Mutating an antibody Fv against a BlaI/MecI/CopY family regulator

The target is a bacterial transcriptional regulator of the BlaI/MecI/CopY family, whose residues appear here without a prefix: MKPRSHLDLSRRERQIMEAVYKLGSATVSDVMAELPDPPSYSAVRAMLGKLEAKGCLEHRQEGPRYLYLAIVPRQEARESALQRLVRTFFDGSTEKAVTALLGMSAGEMTDEELDRLSAVIEEAKKGDK

The starting Fv, with its heavy (H:) and light (L:) chains each numbered sequentially, is: VH: EVQLQESGPSLVKPSQTLSLTCSVTGDSVTSDIWSWIRKFPGNKLEYMGYIDDDGDAVYHPSLKSRISITRDTSKNQYYLQLNSVTTEDTATYYCASDSYDVWGAGTTVTVSS VL: DIVLTQSPATLSVTPGDSVSLSCRASQSVEQISHWYQQKSHESPRLLIKYANKLMSGIPSRFSGSGSGTDFTLSINSVETEDFGMYFCQQDYSRFATFGGGTKLEIK

This is the structural model for those sequences.
Amino acid sequence: MKPRSHLDLSRRERQIMEAVYKLGSATVSDVMAELPDPPSYSAVRAMLGKLEAKGCLEHRQEGPRYLYLAIVPRQEARESALQRLVRTFFDGSTEKAVTALLGMSAGEMTDEELDRLSAVIEEAKKGDK
Amino acid sequence: EVQLQESGPSLVKPSQTLSLTCSVTGDSVTSDIWSWIRKFPGNKLEYMGYIDDDGDAVYHPSLKSRISITRDTSKNQYYLQLNSVTTEDTATYYCASDSYDVWGAGTTVTVSS
Amino acid sequence: DIVLTQSPATLSVTPGDSVSLSCRASQSVEQISHWYQQKSHESPRLLIKYANKLMSGIPSRFSGSGSGTDFTLSINSVETEDFGMYFCQQDYSRFATFGGGTKLEIK
């Protein structure tokens, strides 16, 4: 059974997966430190076990504690998160999502960063039929 | 701001089922983990269980045969049901976030003939 | 279940006194221990999380310490508003448990 992406995860499950990806590997206490307004330690431990049973995480014994790691590689998880964001908030439109990102940050970007983005767009046009 | 409010009967007869409601405002009942805790006469606190954001409940083993915690996402509420009550179930019942930093005001339930 | 034993059961003091309340766990809970205040007719109020983390809005005269099995809540110069019940809690094990409480009362 292949591990699932976090597209189908609950809010707290998604937050936990994001914490594990950010840290690379995490104990229960490490996850607790990353969560906003975390639930109880025992509840977080139980959710980590549920995520392991769902095929999202695996563990390694580190002394008396488990060290949790994501099964799905970080880049694949990043792609899934972007797909969900685009689907949920931008009606599946990549153009709308990119436009919104640029509108939020254009005043903070250097000319070099904008030139690189323009080059990426131009390269995408070449790859397109 | 998250707020919690308990509601339900203040008097229940022995052998009946105690049913309480927690109304959640300022957050969705599906976006966090929510607990039930009770305080007996004599100031003893007991953790009863919780419902997680998937809707799965976890119960203290001493209550497992008689307790049920459920939710209704359309009403933004979660519930406590405690079957076959005795006078020893007389307590003040609190709903709380499972981080324990938000508590309802509590509701006192007396189990008496 | 992890049993938390609080001592003393009652502590009678004069405002201005400094006091320490003890909580001892039957087995290690690391630093996953919390302290609450409950005044008459109020819900519990979280004071200290994870042994020593003071919650926002709680006066700095409150502090916590300890790890493993022994935990202490200290109140430096008790004020009249501080009288009431104090509970420790652990949530390290599968099921959270509370101490029996310490009543802080005016002498």
């Amino acid at each position: 059974m292949k591990p699932r992406s976090h597209l189908d995860l609950s809010r707290r499950e998604r937050q936990i997966m994001e914490a594990v990806y950010k840290l690379g590997s995490a104990t229960v206490s490490d996850v607790m430190a990353e969560l906003p307004d975390p639930p109880s330690y025992s509840a977080v431990r139980a959710m980590l076990g549920k995520l392991e049973a769902k095929g999202c995480l695996e563990h390694r014994q580190e002394g008396p504690r488990y060290l949790y790691l994501a099964i799905v590689p970080r880049q694949e998880a990043r792609e899934s998160a972007l797909q969900r964001l685009v689907r949920t908030f931008f009606d599946g439109s990549t153009e709308k999502a990119v436009t919104a990102l640029l509108g939020m940050s254009a005043g903070e970007m250097t000319d070099e960063e904008l030139d690189r983005l323009s080059a990426v767009i131009e390269e995408a046009k070449k790859g397109d039929k | 701001e998250v707020q919690l409010q308990e509601s339900g009967p203040s008097l229940v007869k022995p052998s009946q089922t105690l049913s309480l409601t927690c109304s959640v405002t300022g957050d969705s009942v599906t976006s966090d983990i929510w607990s039930w805790i009770r305080k007996f006469p004599g100031n003893k606190l007991e953790y009863m269980g919780y419902i997680d954001d998937d809707g799965d409940a976890v119960y203290h083993p001493s209550l497992k045969s008689r307790i049920s915690i459920t939710r209704d996402t359309s009403k933004n509420q979660y519930y406590l049901q405690l079957n076959s009550v005795t006078t020893e179930d007389t307590a003040t019942y609190y709903c709380a976030s499972d981080s324990y930093d938000v508590w309802g005001a509590g509701t006192t339930v007396t189990v008496s003939s | 279940d992890i049993v938390l034993t609080q001592s003393p059961a009652t502590l009678s003091v004069t405002p201005g006194d400094s006091v320490s309340l003890s909580c001892r766990a039957s087995q290690s809970v690391e630093q996953i221990s919390h302290w609450y205040q409950q005044k008459s007719h109020e819900s519990p109020r979280l004071l200290i999380k994870y042994a020593n983390k003071l919650m926002s809005g709680i006066p700095s005269r409150f502090s916590g310490s300890g790890s493993g099995t022994d935990f202490t809540l200290s109140i430096n110069s008790v004020e009249t508003e501080d009288f009431g019940m104090y509970f420790c809690q652990q949530d390290y094990s599968r099921f959270a448990t509370f101490g029996g409480g310490t009543k802080l009362e005016i002498k």

None of these binders has been made or assayed, so every structure and every effect on binding is a prediction.

The first variant has valine in place of H:Ile33 and leucine in place of L:Ser33. It is superior to the starting design by the score and becomes the incumbent. In CDR-H1, the isoleucine lies against both Pro39 and Met47, while valine, one carbon shorter, keeps only the proline. Neither serine nor leucine at L:33 makes a lasting contact with the target. The contacts do not explain the gain, and either mutation could be responsible.

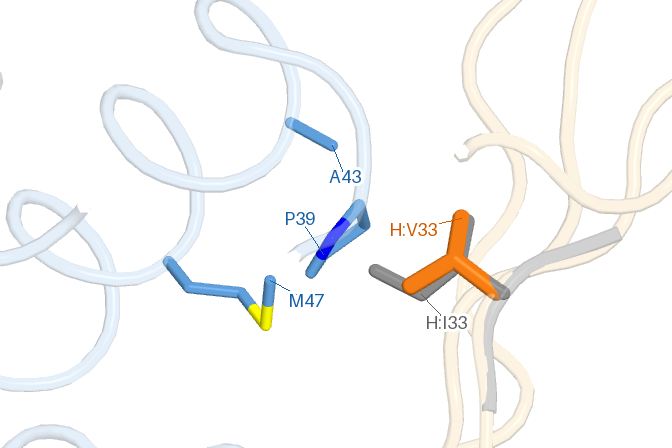
Valine in place of H:Ile33 near Pro39, Ala43 and Met47, with the old side chain gray, the new one orange and the target's residues blue. These views use one predicted model apiece and draw its polar contacts as dashes; only those that persist from model to model count as bonds in the text.

Next come asparagine in place of L:Asp91 and histidine in place of L:Tyr92, both in CDR-L3. This variant is expected to be a much weaker binder. In the incumbent, the aspartate touches Ser40 and hydrogen bonds to the backbone of Tyr41 and Ser42, while the tyrosine rests on Tyr41 and bonds to Arg45 through its own backbone. The variant cannot be placed reliably on the target. Losing a charged acceptor and a large ring together may leave this loop poorly anchored.

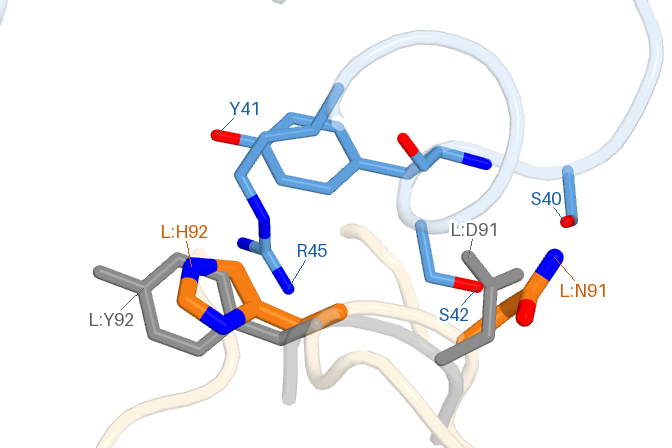
Asparagine in place of L:Asp91 and histidine in place of L:Tyr92, overlaid on the earlier pose beside Ser40, Tyr41, Ser42 and Arg45.

Alanine in place of H:Thr30, on its own, is superior by the score and is carried forward. Neither residue at this CDR-H1 position engages the target. A hydrogen bond appears between L:Asp91 and Ser42, but it belongs to the other chain, and any benefit from the alanine is presumably indirect.

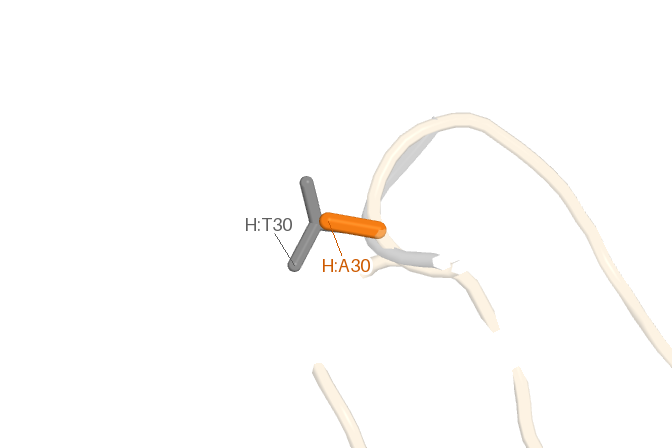
Alanine in place of H:Thr30, with no target residue near enough to be drawn.

A variant with glutamate in place of H:Asp53, tyrosine in place of H:Asp101, tryptophan in place of L:Tyr50 and phenylalanine in place of L:Tyr92 is far inferior by the score. In CDR-H2, H:Asp53 hydrogen bonds to Ser10 and the backbone of Arg11 and Arg12, a good setting for a carboxylate. Here the glutamate only grazes Arg12 and Met47, and the salt bridge from H:Asp32 to Arg12 also goes. The new tryptophan leans on Met32, the new tyrosine brushes Ser40, and the phenylalanine keeps the contacts of L:Tyr92. The lost bonds around Arg12 are a likely cost, though no single mutation can be blamed.

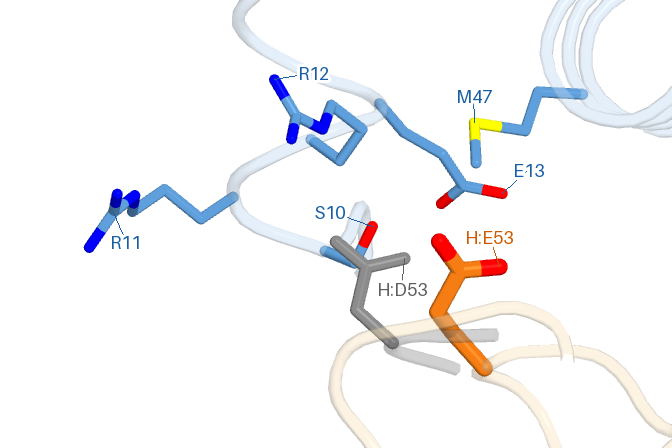
Glutamate in place of H:Asp53, with Ser10, Arg11, Arg12, Glu13 and Met47.

Glutamate in place of H:Asp53 returns, now with tyrosine in place of H:Asp54, serine in place of H:Asp98 and glutamate in place of L:Asp91. A much weaker binder is expected. The pose moves, H:Glu53 again misses the aspartate's hydrogen bonds, and CDR-H1 lets go of Arg11, Arg12 and Pro39. H:Tyr54 gives up salt bridges to Lys50 and Lys54 for packing on Glu13 and Lys50 and a bond to Glu13. In CDR-H3, the serine keeps just part of the aspartate's bonding to Ser40, while L:Glu91 still reaches Tyr41 and Ser42. The disruption seems to fall mainly on the heavy chain.

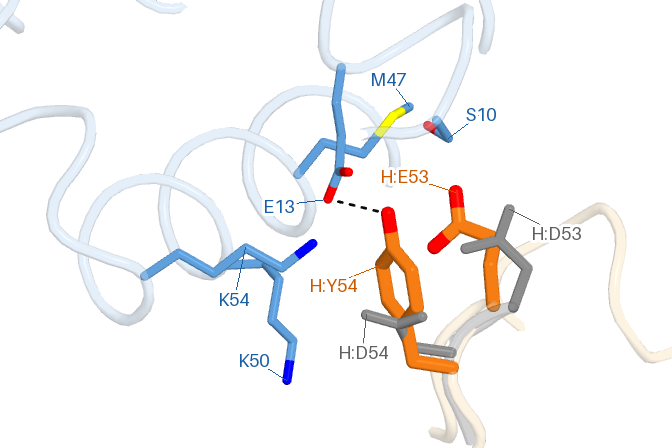
Tyrosine in place of H:Asp54 and glutamate in place of H:Asp53 near Ser10, Glu13, Met47, Lys50 and Lys54, with the old binder overlaid on the new pose.

The following variant combines serine in place of H:Asp32, arginine in place of H:Tyr50, phenylalanine in place of L:Tyr50 and glutamate in place of L:Asp91. By the score it is greatly inferior. Serine cannot maintain the salt bridge to Arg12, and H:Asp53, though unchanged, loses its bonds to Ser10, Arg11 and Arg12. Meanwhile the arginine adds bonds to Ser42, the phenylalanine meets Met32, and the glutamate engages Ser40 through Ser42. Those contacts apparently cannot make up for releasing the Arg12 region.

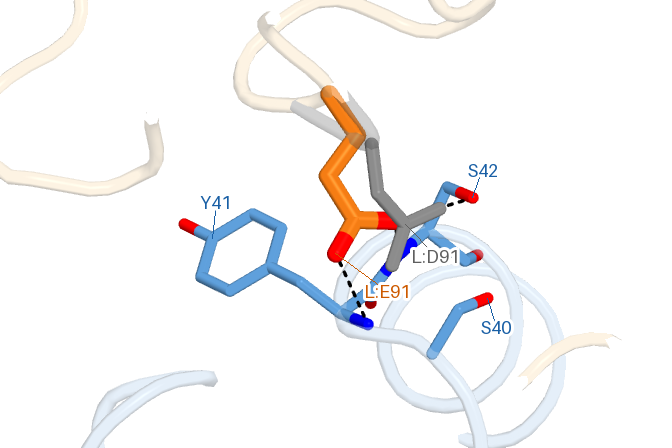
Glutamate in place of L:Asp91, beside Ser40, Tyr41 and Ser42.

With leucine in place of H:Val33, glutamate in place of H:Asp53, lysine in place of L:Gln31 and glutamine in place of L:Arg94, the variant is about level by the score, so the incumbent stays. Leucine regains Met47 without evident reward, and the two light-chain positions have little or no contact either way. This time H:Glu53 keeps the bonds to Ser10 and the backbone of Arg11 and Arg12. That suggests the network matters more than which acid supplies it, although the longer glutamate holds it less dependably.

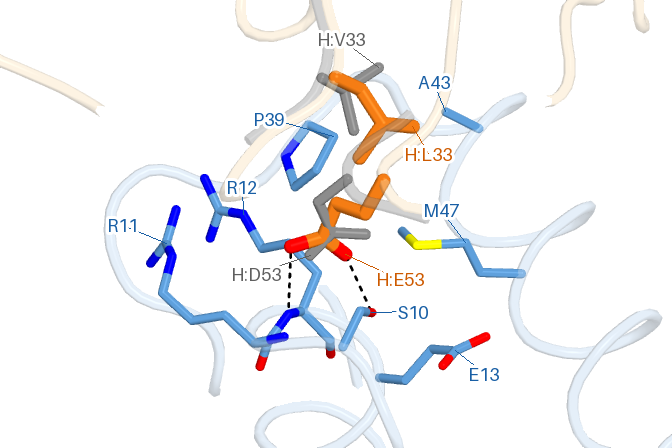
Glutamate in place of H:Asp53 and leucine in place of H:Val33, with Ser10, Arg11, Arg12, Pro39 and Met47.

Glycine in place of H:Tyr100 and glutamate in place of H:Asp101 leave the expected binding about the same, and neither is kept. Glycine removes the ring that sits on Ser40, and the glutamate remains near the like charge of Asp37. Elsewhere L:Tyr50 settles against Met32 and L:Asp91 drops a bond to Ser42. The ring in CDR-H3 looks dispensable, unless these changes offset its loss.

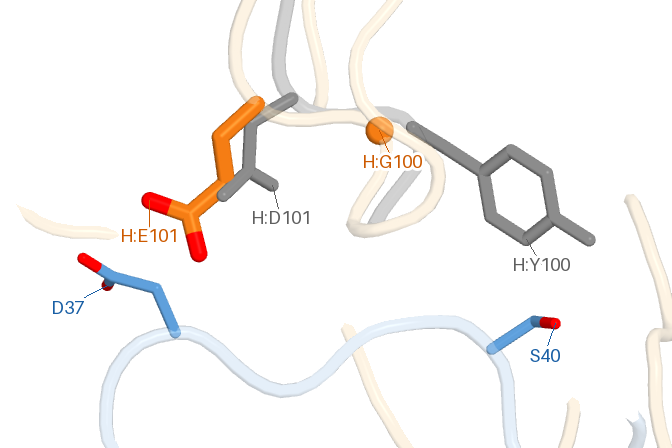
Glutamate in place of H:Asp101 and glycine in place of H:Tyr100, near Asp37 and Ser40.

Isoleucine in place of H:Asp54, paired with threonine in place of L:Ser93, gives what is expected to be a far weaker binder. The aspartate normally lies against Ser10 and bridges to Lys50 and Lys54, and the serine's backbone bonds to Arg45. No dependable pose emerges for the variant. A branched hydrocarbon may fit badly among these polar residues, but the threonine could contribute too.

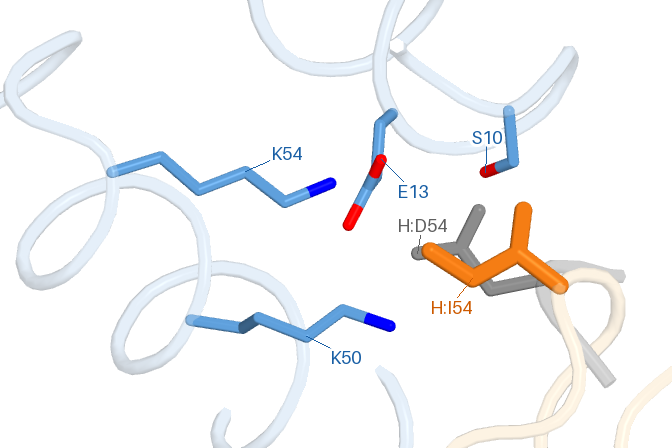
Isoleucine in place of H:Asp54, with Ser10, Glu13, Lys50 and Lys54.

Another variant carries glutamate in place of H:Asp54, methionine in place of L:Lys49, alanine in place of L:Ser93 and glutamine in place of L:Arg94. It is markedly inferior by the score. The glutamate preserves both lysine salt bridges and stays close to Glu13, but no longer rests on Ser10, and neighboring H:Asp53 loses its bond to Arg11. Alanine keeps the backbone bond to Arg45, while L:Arg94 and the framework residue L:Lys49 have only glancing contacts to lose. These changes look small for such a drop, though extra length at H:54 may unsettle its neighbor.

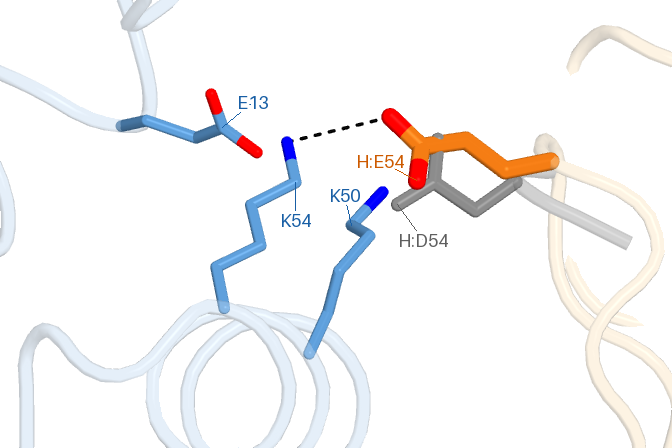
Glutamate in place of H:Asp54 near Glu13, Lys50 and Lys54, with the old binder overlaid on the new pose.

Asparagine in place of H:Asp32 is expected to make a weaker binder. The amide is nearly the same shape and removes the like charge near Asp37, but it reduces the salt bridge with Arg12 to a hydrogen bond. Since this is the only mutation, it is good evidence that the charge pairing is worth more than the nearby repulsion costs.

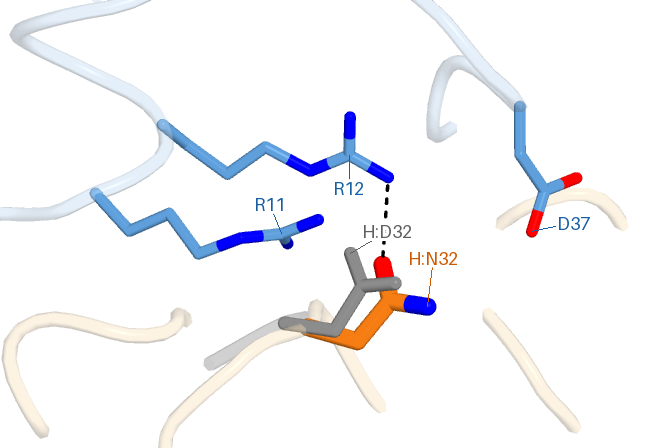
Asparagine in place of H:Asp32, with Arg11, Arg12 and Asp37.

Histidine in place of L:Arg94 makes no real difference to the score and is not adopted. Both side chains merely skim Ser42 and Arg45 from CDR-L3.

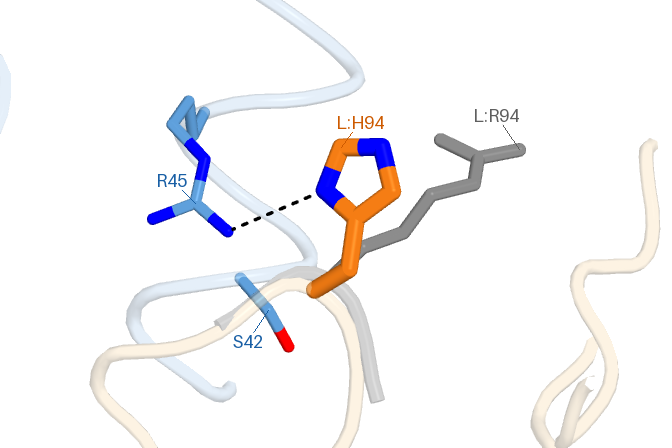
Histidine in place of L:Arg94, beside Ser42 and Arg45.

With glutamate in place of L:Arg94, expected binding is essentially unchanged, and the incumbent stands. One might anticipate a salt bridge to Arg45, but the same faint contacts persist. The position appears too peripheral for its charge to count.

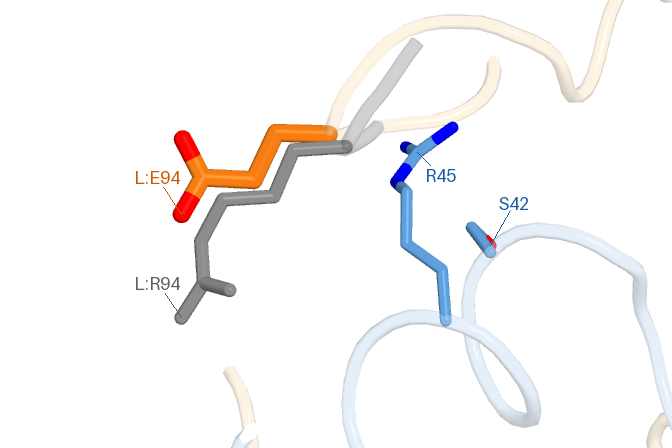
Glutamate in place of L:Arg94, beside Ser42 and Arg45.

Now leucine in place of H:Ser31 is combined with glycine in place of H:Asp54, glutamate in place of H:Asp101 and valine in place of L:Ile32. The variant is expected to be a stronger binder, and all four mutations enter the incumbent. Leucine retains the backbone bond to Arg11 and adds packing against it, plausibly along the arginine's aliphatic stem. Glycine surrenders the salt bridges to Lys50 and Lys54 but also removes an acid from beside Glu13, while H:Asp52 and H:Asp56 still pair with Lys50. H:Glu101 now sits clear of Asp37, and valine in CDR-L1 keeps the contact with Tyr41. Added packing and reduced repulsion could both help, but their shares cannot be separated.

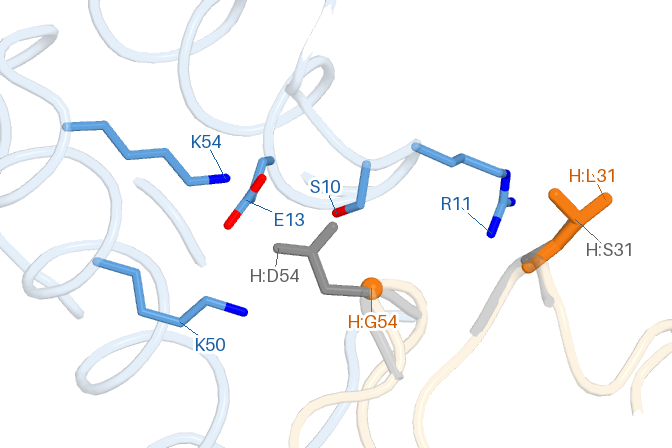
Glycine in place of H:Asp54 and leucine in place of H:Ser31, with Ser10, Arg11, Glu13, Lys50 and Lys54.

Tyrosine in place of H:Asp32 together with leucine in place of H:Asp98 proves far inferior by the score. The salt bridge to Arg12 and the hydrogen bonds to Ser40 disappear; the tyrosine finds no stable partner and the leucine lands on Ser42. The Fv shifts, gaining contacts to Tyr41 through L:Tyr50 while CDR-H1 leaves Arg11 and Pro39. The two aspartates probably help fix the heavy chain's position.

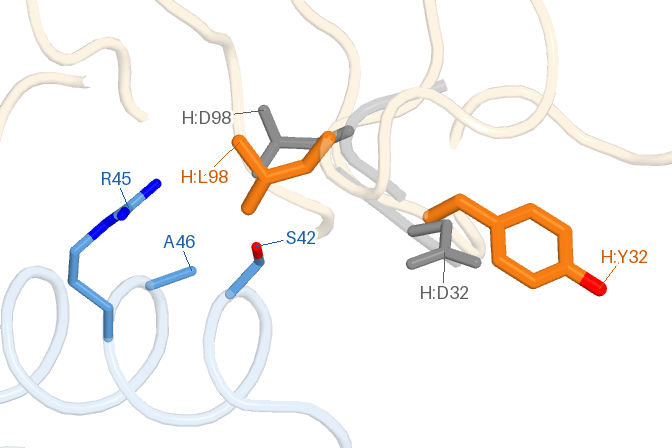
Leucine in place of H:Asp98 and tyrosine in place of H:Asp32, with Ser42, Arg45 and Ala46 drawn and the old binder overlaid on the new pose.

A variant bearing tyrosine in place of H:Asp53, histidine in place of H:Asp98, threonine in place of L:Asp91 and phenylalanine in place of L:Tyr92 is expected to bind much more weakly. It removes the acids that bond to Ser10 through Arg12 and to Ser40 through Ser42, and its placement on the target is uncertain. Losing both polar anchors is a likelier cause than the phenylalanine, which earlier preserved the tyrosine's contacts.

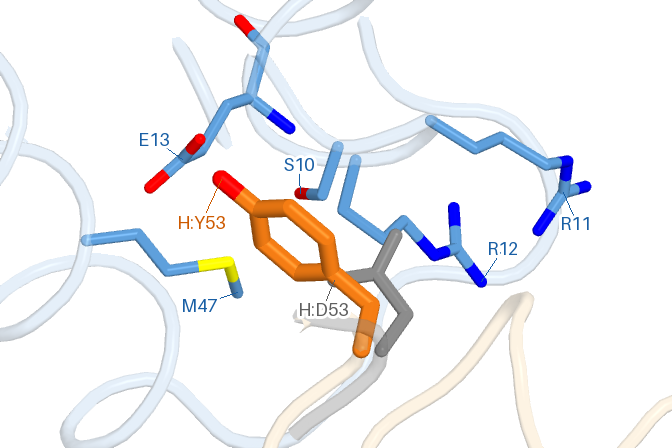
Tyrosine in place of H:Asp53, overlaid on the earlier pose near Ser10, Arg11, Arg12, Glu13 and Met47.

Asparagine in place of L:Tyr92, with nothing else altered, is inferior by the score. The small amide hardly reaches Tyr41, and the backbone bonds to Arg45 from both this residue and L:Ser93 are lost. The ring therefore seems both to cover Tyr41 and to hold the CDR-L3 backbone in position.

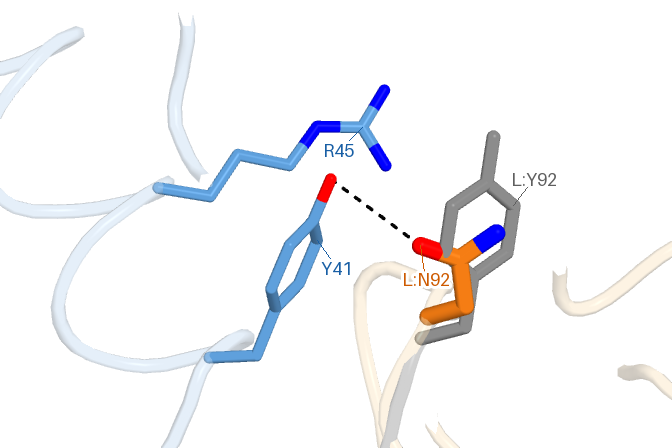
Asparagine in place of L:Tyr92, with Tyr41 and Arg45.

The best design overall is thus the incumbent carrying H:Ala30, H:Leu31, H:Val33, H:Gly54, H:Glu101, L:Val32 and L:Leu33. It is expected to be a much stronger binder than the starting Fv, and its interface is modelled with confidence.

Its sequence is: VH: EVQLQESGPSLVKPSQTLSLTCSVTGDSVALDVWSWIRKFPGNKLEYMGYIDDGGDAVYHPSLKSRISITRDTSKNQYYLQLNSVTTEDTATYYCASDSYEVWGAGTTVTVSS VL: DIVLTQSPATLSVTPGDSVSLSCRASQSVEQVLHWYQQKSHESPRLLIKYANKLMSGIPSRFSGSGSGTDFTLSINSVETEDFGMYFCQQDYSRFATFGGGTKLEIK

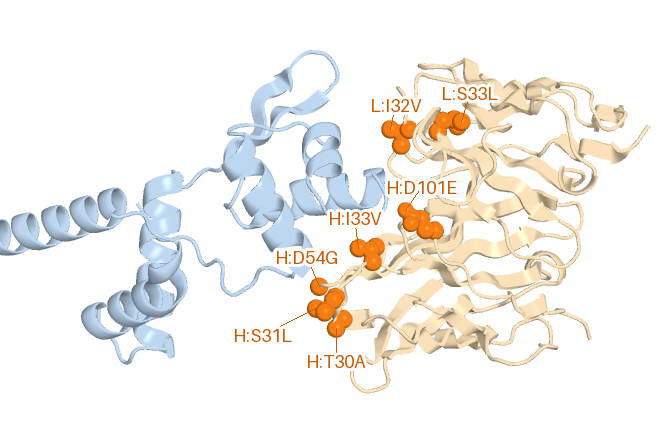
The whole final complex, with the target pale blue, the binder pale orange and the side chains that differ from the start as orange spheres.

For this target, the predictions favor well-placed acids on two patches. Around Arg12, they favor a negative charge at H:32 and an aspartate at H:53 bonding to Ser10 and the adjoining backbone. Along Ser40 through Ser42, they favor keeping H:Asp98 and L:Asp91, although these were only ever changed alongside other residues. A large aromatic ring at L:92 suits Tyr41 and appears to support the backbone bonds to Arg45. The best design also keeps H:Asp52 and H:Asp56 on Lys50 and L:Glu30 on Arg65, none of them varied, with H:Leu31, H:Val33, H:Tyr50 and L:Val32 covering Arg11, Pro39, Ala43 and Tyr41, respectively.

The predictions argue against neutralizing H:Asp32, replacing the L:92 ring with a small polar group, or accepting new contacts at the expense of the Arg12 patch. They also suggest keeping H:54 small, since every variant with a larger residue there fares badly, albeit with other mutations present. L:94 tolerates either charge and seems to offer little to gain.